# Nanobody variants against the toxin HigB-2

The target is the bacterial toxin HigB-2: MEFIETPTFTCMITALLADDEYLGLQTVLVQDPSCGDVIKNGGGIRKMRYAAQGRGKSGGIRVIYYWIKDEHQIYTLVAYPKARKDTLSDREVAILREFVKEL

The starting nanobody, numbered sequentially along its chain, is: EVQVVESGGGLVQPGGSLRLSCAASGFSFSTSAVIIGWYRQAPGNQHERVAIIALYDRIKYPDSVKGRFTISRDNAKNTGYLQMNSLKSEDTAVYYCATIVLDPGLRGGYYWGQGTQVTVSS

This is the structural model for those sequences.
């Protein structure tokens, strides 16, 4: 499985998770790439929740990603604290759809 | 505030070359997800996309400009470019830079410049 980060995701995930916690997130995605819910009108993007061990439910993050099964690739697009944002806006979904449209 | 500004247009003879620039401010090419496209519009015509550079330097051109136009970007200068070679009279148009952006603050949008005129005439 190949993980491919956007520059946006790299900046966000570095601020949100320690390196070993990020390896834990990647392990979840390797074991079950379909674990995230498909976002309506997102062109195949998925959203998942992740909370590292020792953090409560309010310490969790939301990860938005795109899985290309046939290429064994996961594009990690954005991450953010779940407590800060519950649902992506239609505009944000449209922008993310444009990013994956050319992949 | 986010802005993109085109420059480098002008008058050239057929067979000539121009290099257009798209200078961006208010976001960083290095820390944001960015798609850069170049579009053109001649009077009475619809907008035509003449180049796109998407994530991971995925580049596309329509047949009308393939082999003559080259899109690139310089993240350190926060600038996109369109090199136009072997120009023809039918390339005469206003050229627009357009960007699709999402930064680490989840601020994003679609940003168009005001355009730069390219005229190919003997």
């Amino acid at each position: 499985m190949e993980f491919i980060e956007t520059p946006t995701f790299t900046c966000m995930i570095t601020a949100l998770l320690a390196d070993d916690e990020y390896l834990g997130l990647q392990t979840v995605l390797v074991q079950d790439p379909s674990c995230g819910d498909v976002i309506k009108n997102g062109g195949g993007i998925r959203k998942m929740r992740y909370a590292a061990q020792g953090r409560g439910k309010s310490g969790g993050i939301r990860v938005i990603y795109y899985w290309i099964k046939d290429e064994h690739q996961i594009y990690t697009l954005v991450a953010y604290p779940k407590a800060r944002k519950d649902t992506l806006s239609d505009r944000e979904v449209a922008i993310l759809r444009e990013f994956v449209k050319e992949l | 505030e986010v802005q993109v500004v085109e420059s480098g247009g002008g008058l050239v003879q057929p067979g000539g070359s121009l290099r257009l620039s798209c200078a961006a401010s208010g976001f960083s090419f290095s820390t944001s997800a960015v798609i850069i496209g170049w579009y053109r519009q001649a009077p009475g015509n619809q907008h035509e996309r003449v180049a796109i550079i998407a994530l991971y330097d995925r580049i596309k051109y329509p047949d009308s400009v393939k082999g003559r136009f080259t899109i690139s970007r310089d993240n350190a200068k926060n600038t996109g470019y369109l090199q136009m070679n072997s120009l023809k009279s039918e390339d005469t148009a206003v050229y627009y830079c357009a960007t699709i952006v999402l930064d680490p603050g989840l601020r994003g949008g679609y940003y168009w410049g005001q355009g730069t005129q390219v005229t190919v005439s003997s």

All structures and outcomes here come from computer prediction, and none is measured.

## The CDR3 and CDR1 loops

Q: What does P104S do in CDR3 of the starting nanobody?

A: Predicted binding is about the same, so the starting design remains the current lead. The binder's Pro104 rests against target Cys11, while serine only brushes the target's Thr8, Cys11, Met12 and Arg84. Neither the rigid proline ring nor its packing seems essential.

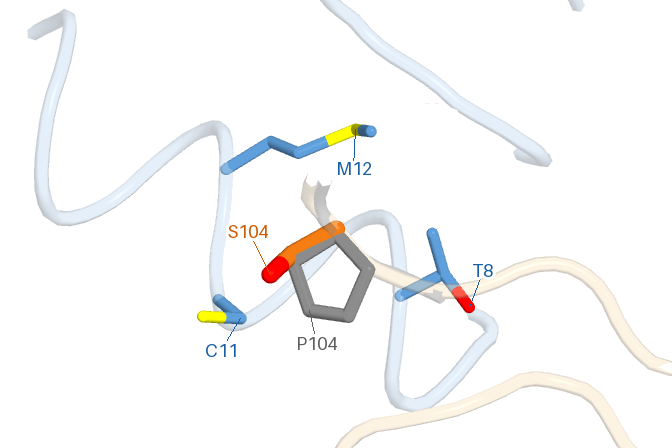
P104S, with the old side chain in gray, the new one in orange, and target Thr8, Cys11 and Met12 in blue. Here and below, any dashes link polar atoms that lie close in one sampled model; a bond that most other predictions lack is treated as absent in the text.

Q: How does the longer side chain of S30M fare in CDR1?

A: The predicted effect is neutral, and the replacement is set aside. Serine and methionine both just graze target Pro7, so the added hydrophobic length finds no new surface to cover.

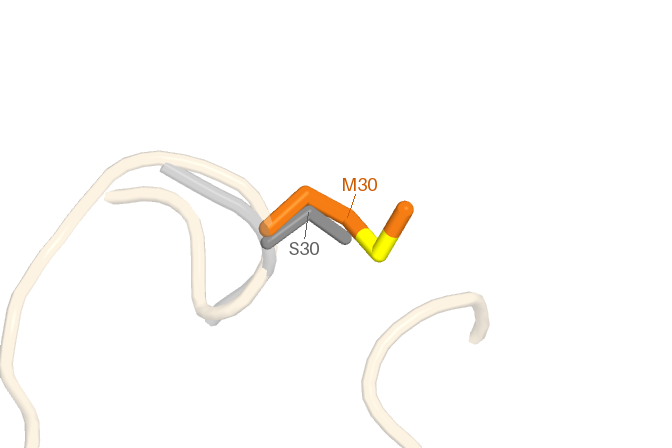
S30M, with no target residue near enough to draw.

Q: L102H puts a polar ring into CDR3. What follows?

A: This variant is predicted to bind far worse, and leucine stays. The binder's Leu102 lies against the target's Val78, Leu96 and Phe99, and its backbone forms a hydrogen bond to target Thr8. The histidine variant cannot be placed reliably, so its contacts are unknown. A polar, rigid ring is probably a poor match for that hydrophobic patch.

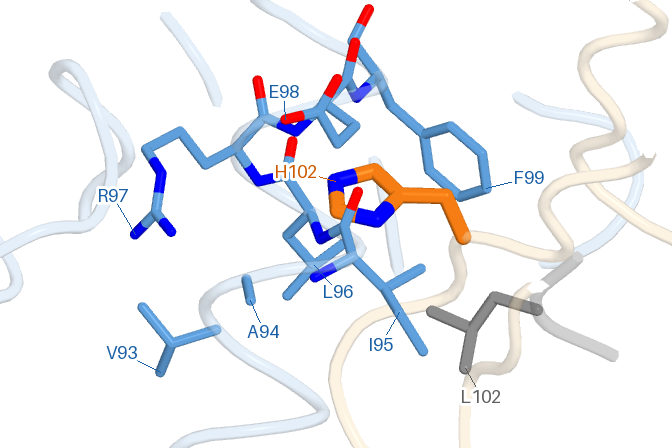
L102H laid onto the earlier design's pose, with the target stretch from Val93 to Phe99.

Q: What happens when G109I adds a branched side chain to CDR3?

A: The result is a predicted loss, so glycine is kept. The binder's Gly109 makes only faint contact with target Arg91 and Ile95, and the variant has no dependable bound structure. Isoleucine may crowd the site or restrict a backbone shape that glycine allows, but the contacts cannot settle this.

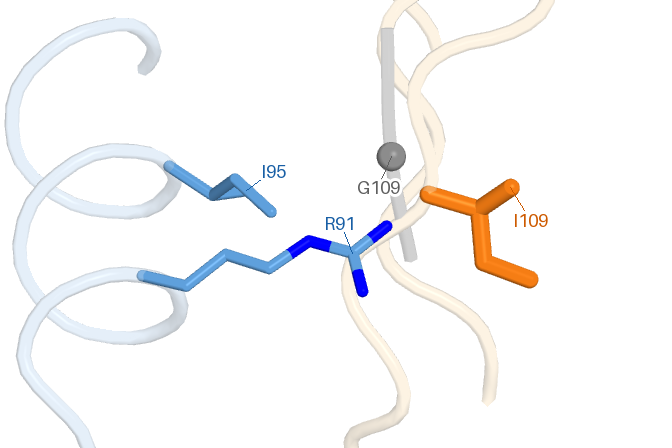
G109I beside target Arg91 and Ile95.

Q: Does S32Q, a longer polar residue in CDR1, change the prediction?

A: The variant is expected to bind about as well as the current lead, which stays. Both residues lightly touch target Pro7 and Thr8. Shifts elsewhere appear to balance: for example, binder Leu102 gains packing with target Thr8 and Leu77, while binder Tyr56 loses a hydrogen bond to the backbone of target Thr6.

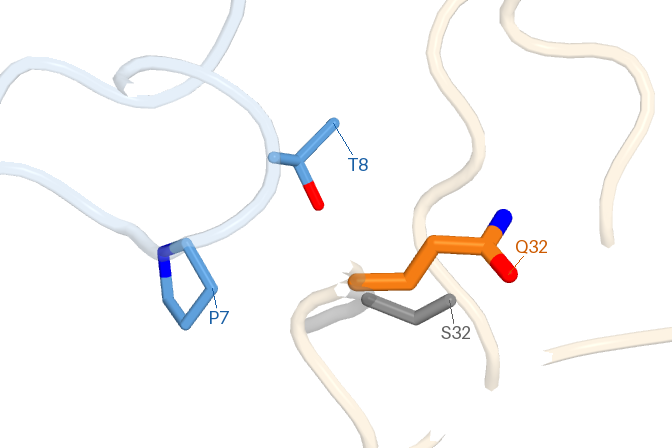
S32Q beside target Pro7 and Thr8.

Q: T31V exchanges a hydroxyl for a methyl group in CDR1. What is the effect?

A: No real change is predicted, and threonine remains. The two similarly shaped side chains both skim target Pro7 and Thr8, suggesting that the hydroxyl does little for this interface.

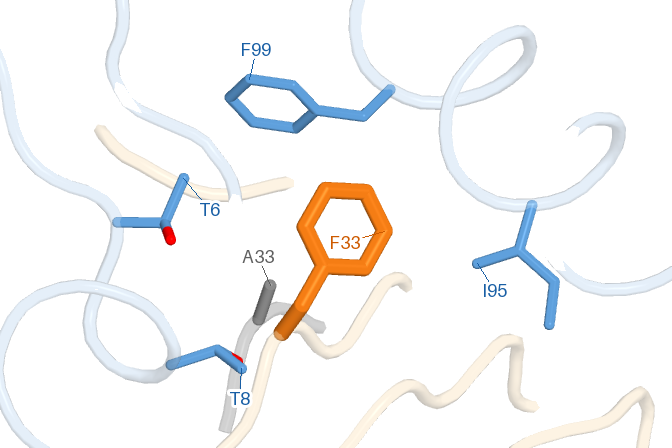
T31V beside target Pro7.

Q: How does CDR1 respond to the aromatic ring of A33F?

A: The variant is expected to be a weaker binder and is dropped. The binder's Ala33 sits against target Phe99 while its backbone hydrogen-bonds to target Thr8. With phenylalanine, the bound arrangement is uncertain. A backbone this close to the target plausibly leaves too little room for a ring.

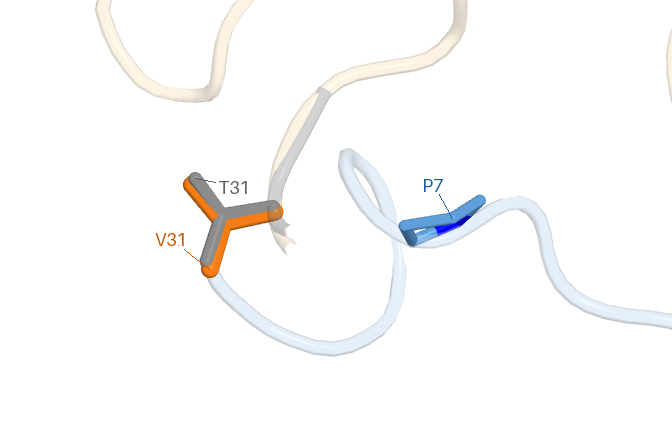
A33F with target Thr6, Thr8, Ile95 and Phe99.

Q: What comes of L106N, which makes a CDR3 side chain polar?

A: Predicted binding holds level, and the current lead is unchanged. The binder's Leu106 contacts the target's Met12, Val78, Tyr80 and Lys85, whereas asparagine finds no lasting partner. New contacts elsewhere may compensate, including binder Leu55 against target Thr6 and a hydrogen bond from binder Arg58 to the backbone of target Leu103.

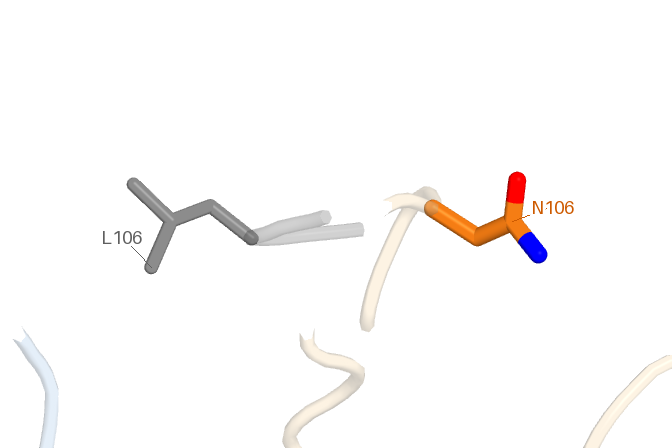
L106N, with the old binder laid onto the new pose and no target residue near enough to draw.

Q: Next door in CDR3, what does G105F do?

A: It makes little predicted difference and is not carried forward. The binder's Gly105 has no consistent contact, and phenylalanine only grazes target Met12 and Arg84. There appears to be room for a ring but little for it to grip.

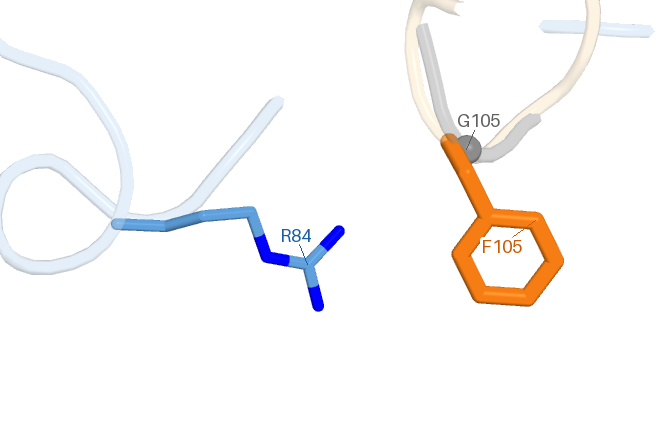
G105F beside target Arg84.

## Along the target's helices

Q: I100L moves the branch point of a CDR3 side chain. How does it fare?

A: The variant is predicted to bind better and becomes the current lead. Isoleucine touches the target's Ile95, Glu98 and Phe99, and leucine keeps the latter two. Target Ile95 now meets binder Leu102 in place of binder Tyr110. The binder's Ala33 and Ile35 also gain packing with target Thr6 and Glu102, respectively. With hydrophobicity nearly unchanged, the benefit may come from a shape that lets neighboring residues settle.

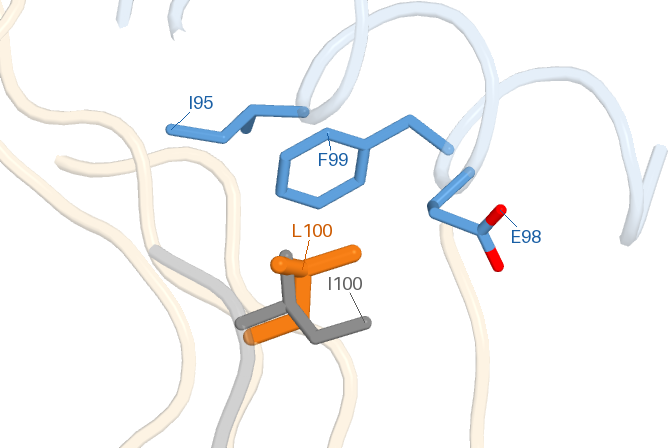
I100L with target Ile95, Glu98 and Phe99.

Q: With Leu100 in the binder, what does A54P do in CDR2?

A: The prediction is essentially a tie, so alanine stays. Proline presses against target Glu102, which alanine only just reaches in the current lead. However, binder Tyr56 loses its packing with target Glu5 and its hydrogen bonds to the backbone of target Ile4 and Thr6, possibly canceling any benefit.

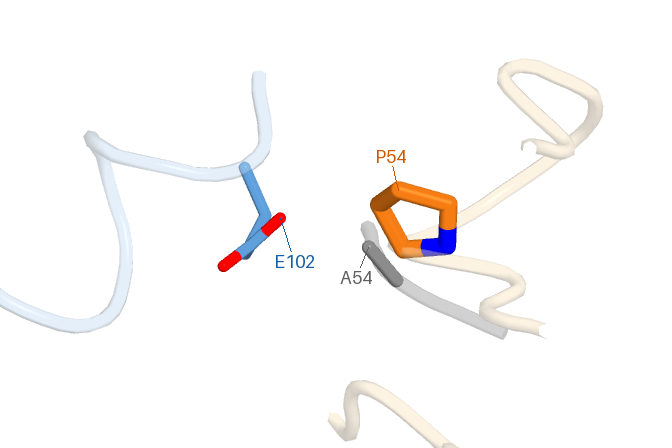
A54P beside target Glu102.

Q: D103H removes a negative charge from CDR3. What is the outcome?

A: The predicted effect is negative, and aspartate is retained. It lightly touches target Thr8 and Met12, while histidine brushes only Thr8. Such faint contacts explain little. The replacement may disturb the loop, since neighboring binder Leu102 trades target Leu96 for Val78. The binder's Ala33 and Tyr56 also lose contacts.

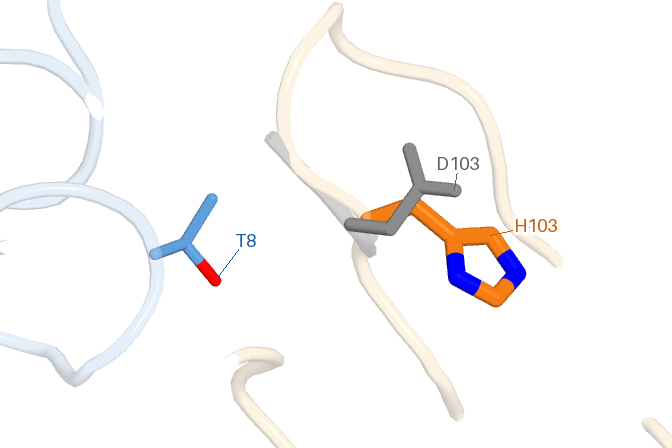
D103H beside target Thr8.

Q: What does P104A do to CDR3 of the current lead?

A: Expected binding is little changed, and proline is kept. The binder's Pro104 now packs with target Thr8, Cys11 and Met12, of which alanine retains only Met12. As with serine, giving up the ring seems to cost little.

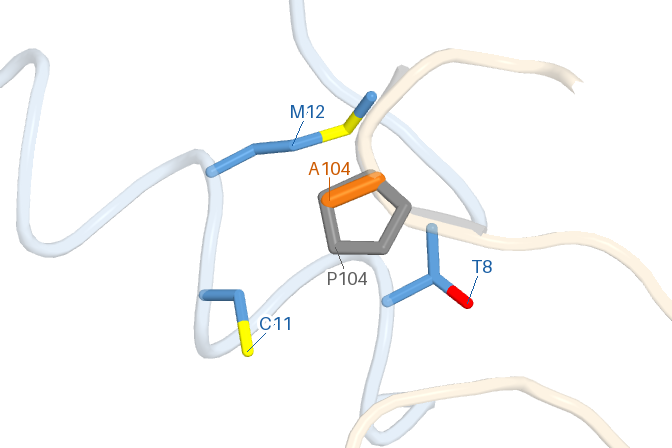
P104A with target Thr8, Cys11 and Met12.

Q: I35N swaps a hydrophobic CDR1 residue for an amide. What results?

A: A large predicted gain makes this variant the current lead. The binder's Ile35 contacts target Phe99 and Glu102, while asparagine keeps only Phe99. Other contacts disappear too, including binder Leu102 against target Phe99, so the contacts do not explain the gain. A smaller polar group may be a better neighbor for the target's charged Glu102, although no new hydrogen bond to the target appears.

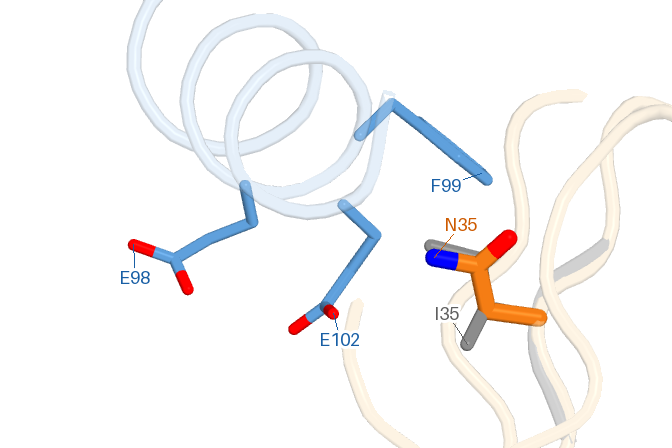
I35N with target Glu98, Phe99 and Glu102.

## CDR3 and CDR2 at the target's strands

Q: On a binder carrying Asn35 and Leu100, how does L106F fare in CDR3?

A: It is predicted to bind more tightly and takes over as the current lead. Phenylalanine keeps leucine's contacts with the target's Met12, Val78, Tyr80 and Lys85, and extends to Leu88 and Glu92. The broader ring may cover this partly hydrophobic patch more fully, offsetting a lost hydrogen bond between the backbone of binder Gly105 and target Arg84.

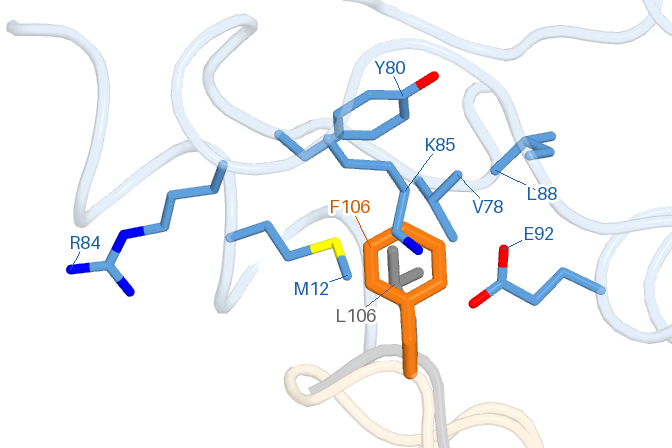
L106F with target Met12, Val78, Tyr80, Arg84, Lys85, Leu88 and Glu92.

Q: Y56G removes an aromatic side chain from CDR2. What happens?

A: The variant is expected to be a stronger binder, and the replacement is carried forward. Tyrosine lies against the target's Ile4, Glu5, Tyr75 and Leu103 and hydrogen-bonds to the backbone of Glu5 and Thr6. Glycine merely skims Ile4 and Tyr75. However, binder Leu55 gains packing with target Thr6 and Tyr75, and binder Ala33 also reaches Thr6. The extra room or flexibility may let these residues seat better, so a residue with many contacts need not be the best choice.

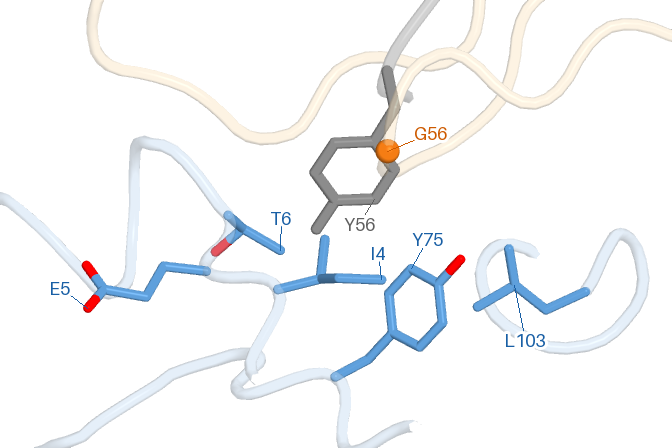
Y56G with target Ile4, Glu5, Thr6, Tyr75 and Leu103.

Q: Beside that glycine in CDR2, what is the effect of L55S?

A: The variant is predicted to bind much more weakly, so leucine stays. The binder's Leu55 nestles among target Thr6, Tyr75, Phe99 and Leu103, whereas serine hardly reaches target Pro7 and Phe99. The salt bridge from binder Arg58 to target Glu71 also goes, as does the hydrogen bond from binder Lys60 to the backbone of target Glu102. Leucine probably acts as a hydrophobic anchor that positions the rest of CDR2.

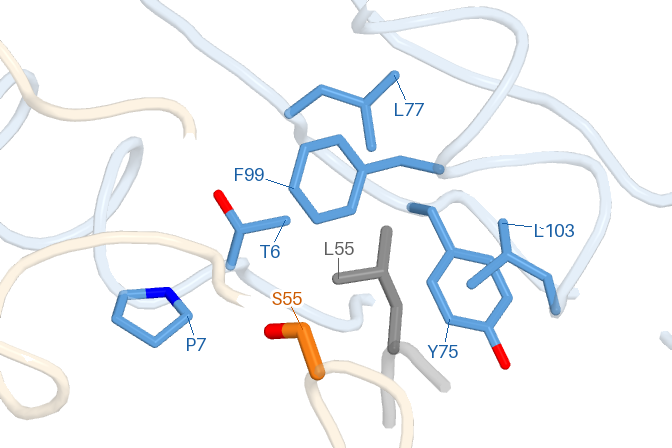
L55S with target Thr6, Pro7, Tyr75, Leu77, Phe99 and Leu103.

Q: F106G removes an aromatic side chain from CDR3. What happens?

A: This brings a predicted loss, and phenylalanine is retained. In the current lead its ring contacts the target's Met12, Val78, Tyr80, Arg84, Lys85, Leu88 and Glu92, while glycine keeps only a glancing touch on Glu92. Lost packing may contribute, but asparagine gave up this patch at no predicted cost in the starting design. Glycine's flexibility or the changed background may therefore matter too.

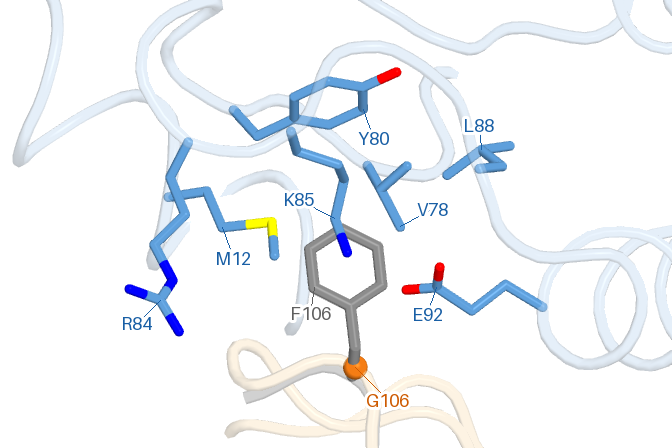
F106G with target Met12, Val78, Tyr80, Arg84, Lys85, Leu88 and Glu92.

Q: How does F106L, which returns leucine to this CDR3 position, compare?

A: The two are predicted to bind about equally, so the current lead keeps phenylalanine. Leucine holds on to target Met12, Val78, Lys85 and Glu92 but gives up Tyr80, Arg84 and Leu88. Binder Leu102 regains target Phe99, which may compensate. Phenylalanine's earlier advantage came with Tyr56 in the binder and may depend on that setting.

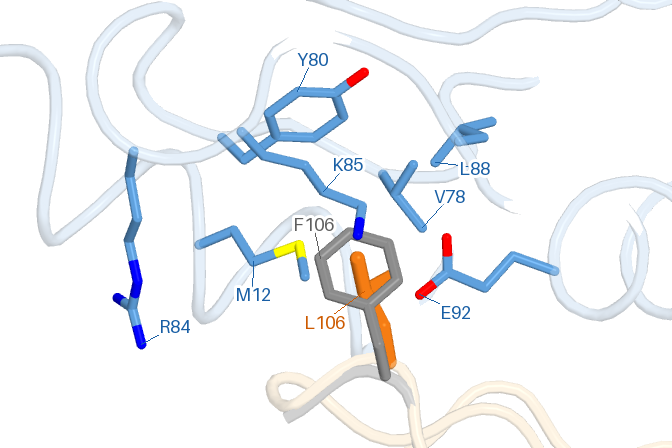
F106L with target Met12, Val78, Tyr80, Arg84, Lys85, Leu88 and Glu92.

## The whole interface

The best design in the series combines I35N, Y56G, I100L and L106F. It is predicted to bind far better than the start, and its interface is modelled with confidence.

Its sequence is: EVQVVESGGGLVQPGGSLRLSCAASGFSFSTSAVNIGWYRQAPGNQHERVAIIALGDRIKYPDSVKGRFTISRDNAKNTGYLQMNSLKSEDTAVYYCATLVLDPGFRGGYYWGQGTQVTVSS

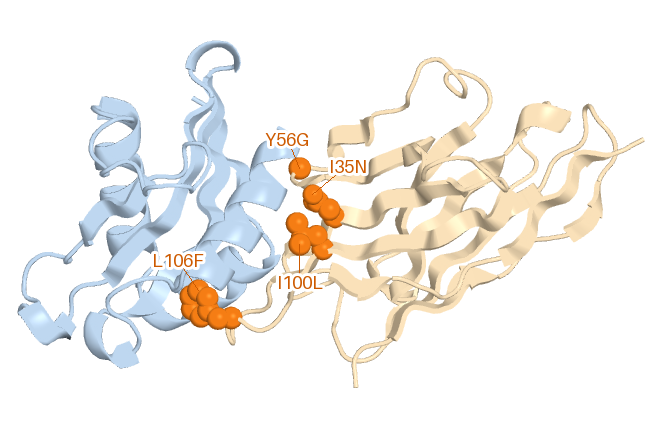
The whole final complex, with the target pale blue, the binder pale orange and the side chains that differ from the start as orange spheres.

The predictions favor well-fitted hydrophobic side chains on and around the target's C-terminal helix. Binder Leu55 covers target Thr6, Tyr75, Phe99 and Leu103, and binder Leu102 meets target Ile95 and Leu96. At binder position 100, leucine is preferred to isoleucine. At binder position 106, phenylalanine or leucine suits the patch around target Met12 and Val78.

Next to these, the predictions favor smaller binder residues: alanine at 33, polar asparagine at 35, and glycine at 56 and 109. The modelled interface also has salt bridges from binder Arg49 and Lys60 to target Glu102 and from binder Arg58 to target Glu71, though no variant tests them directly. The replacements tried at binder positions 30, 31, 32, 54, 104 and 105 make little predicted difference.

In the binder, the predictions argue against bulk at 33 or 109, histidine in place of Asp103 and glycine at 106. They argue most strongly against trading Leu55 or Leu102 for the polar residues tried there.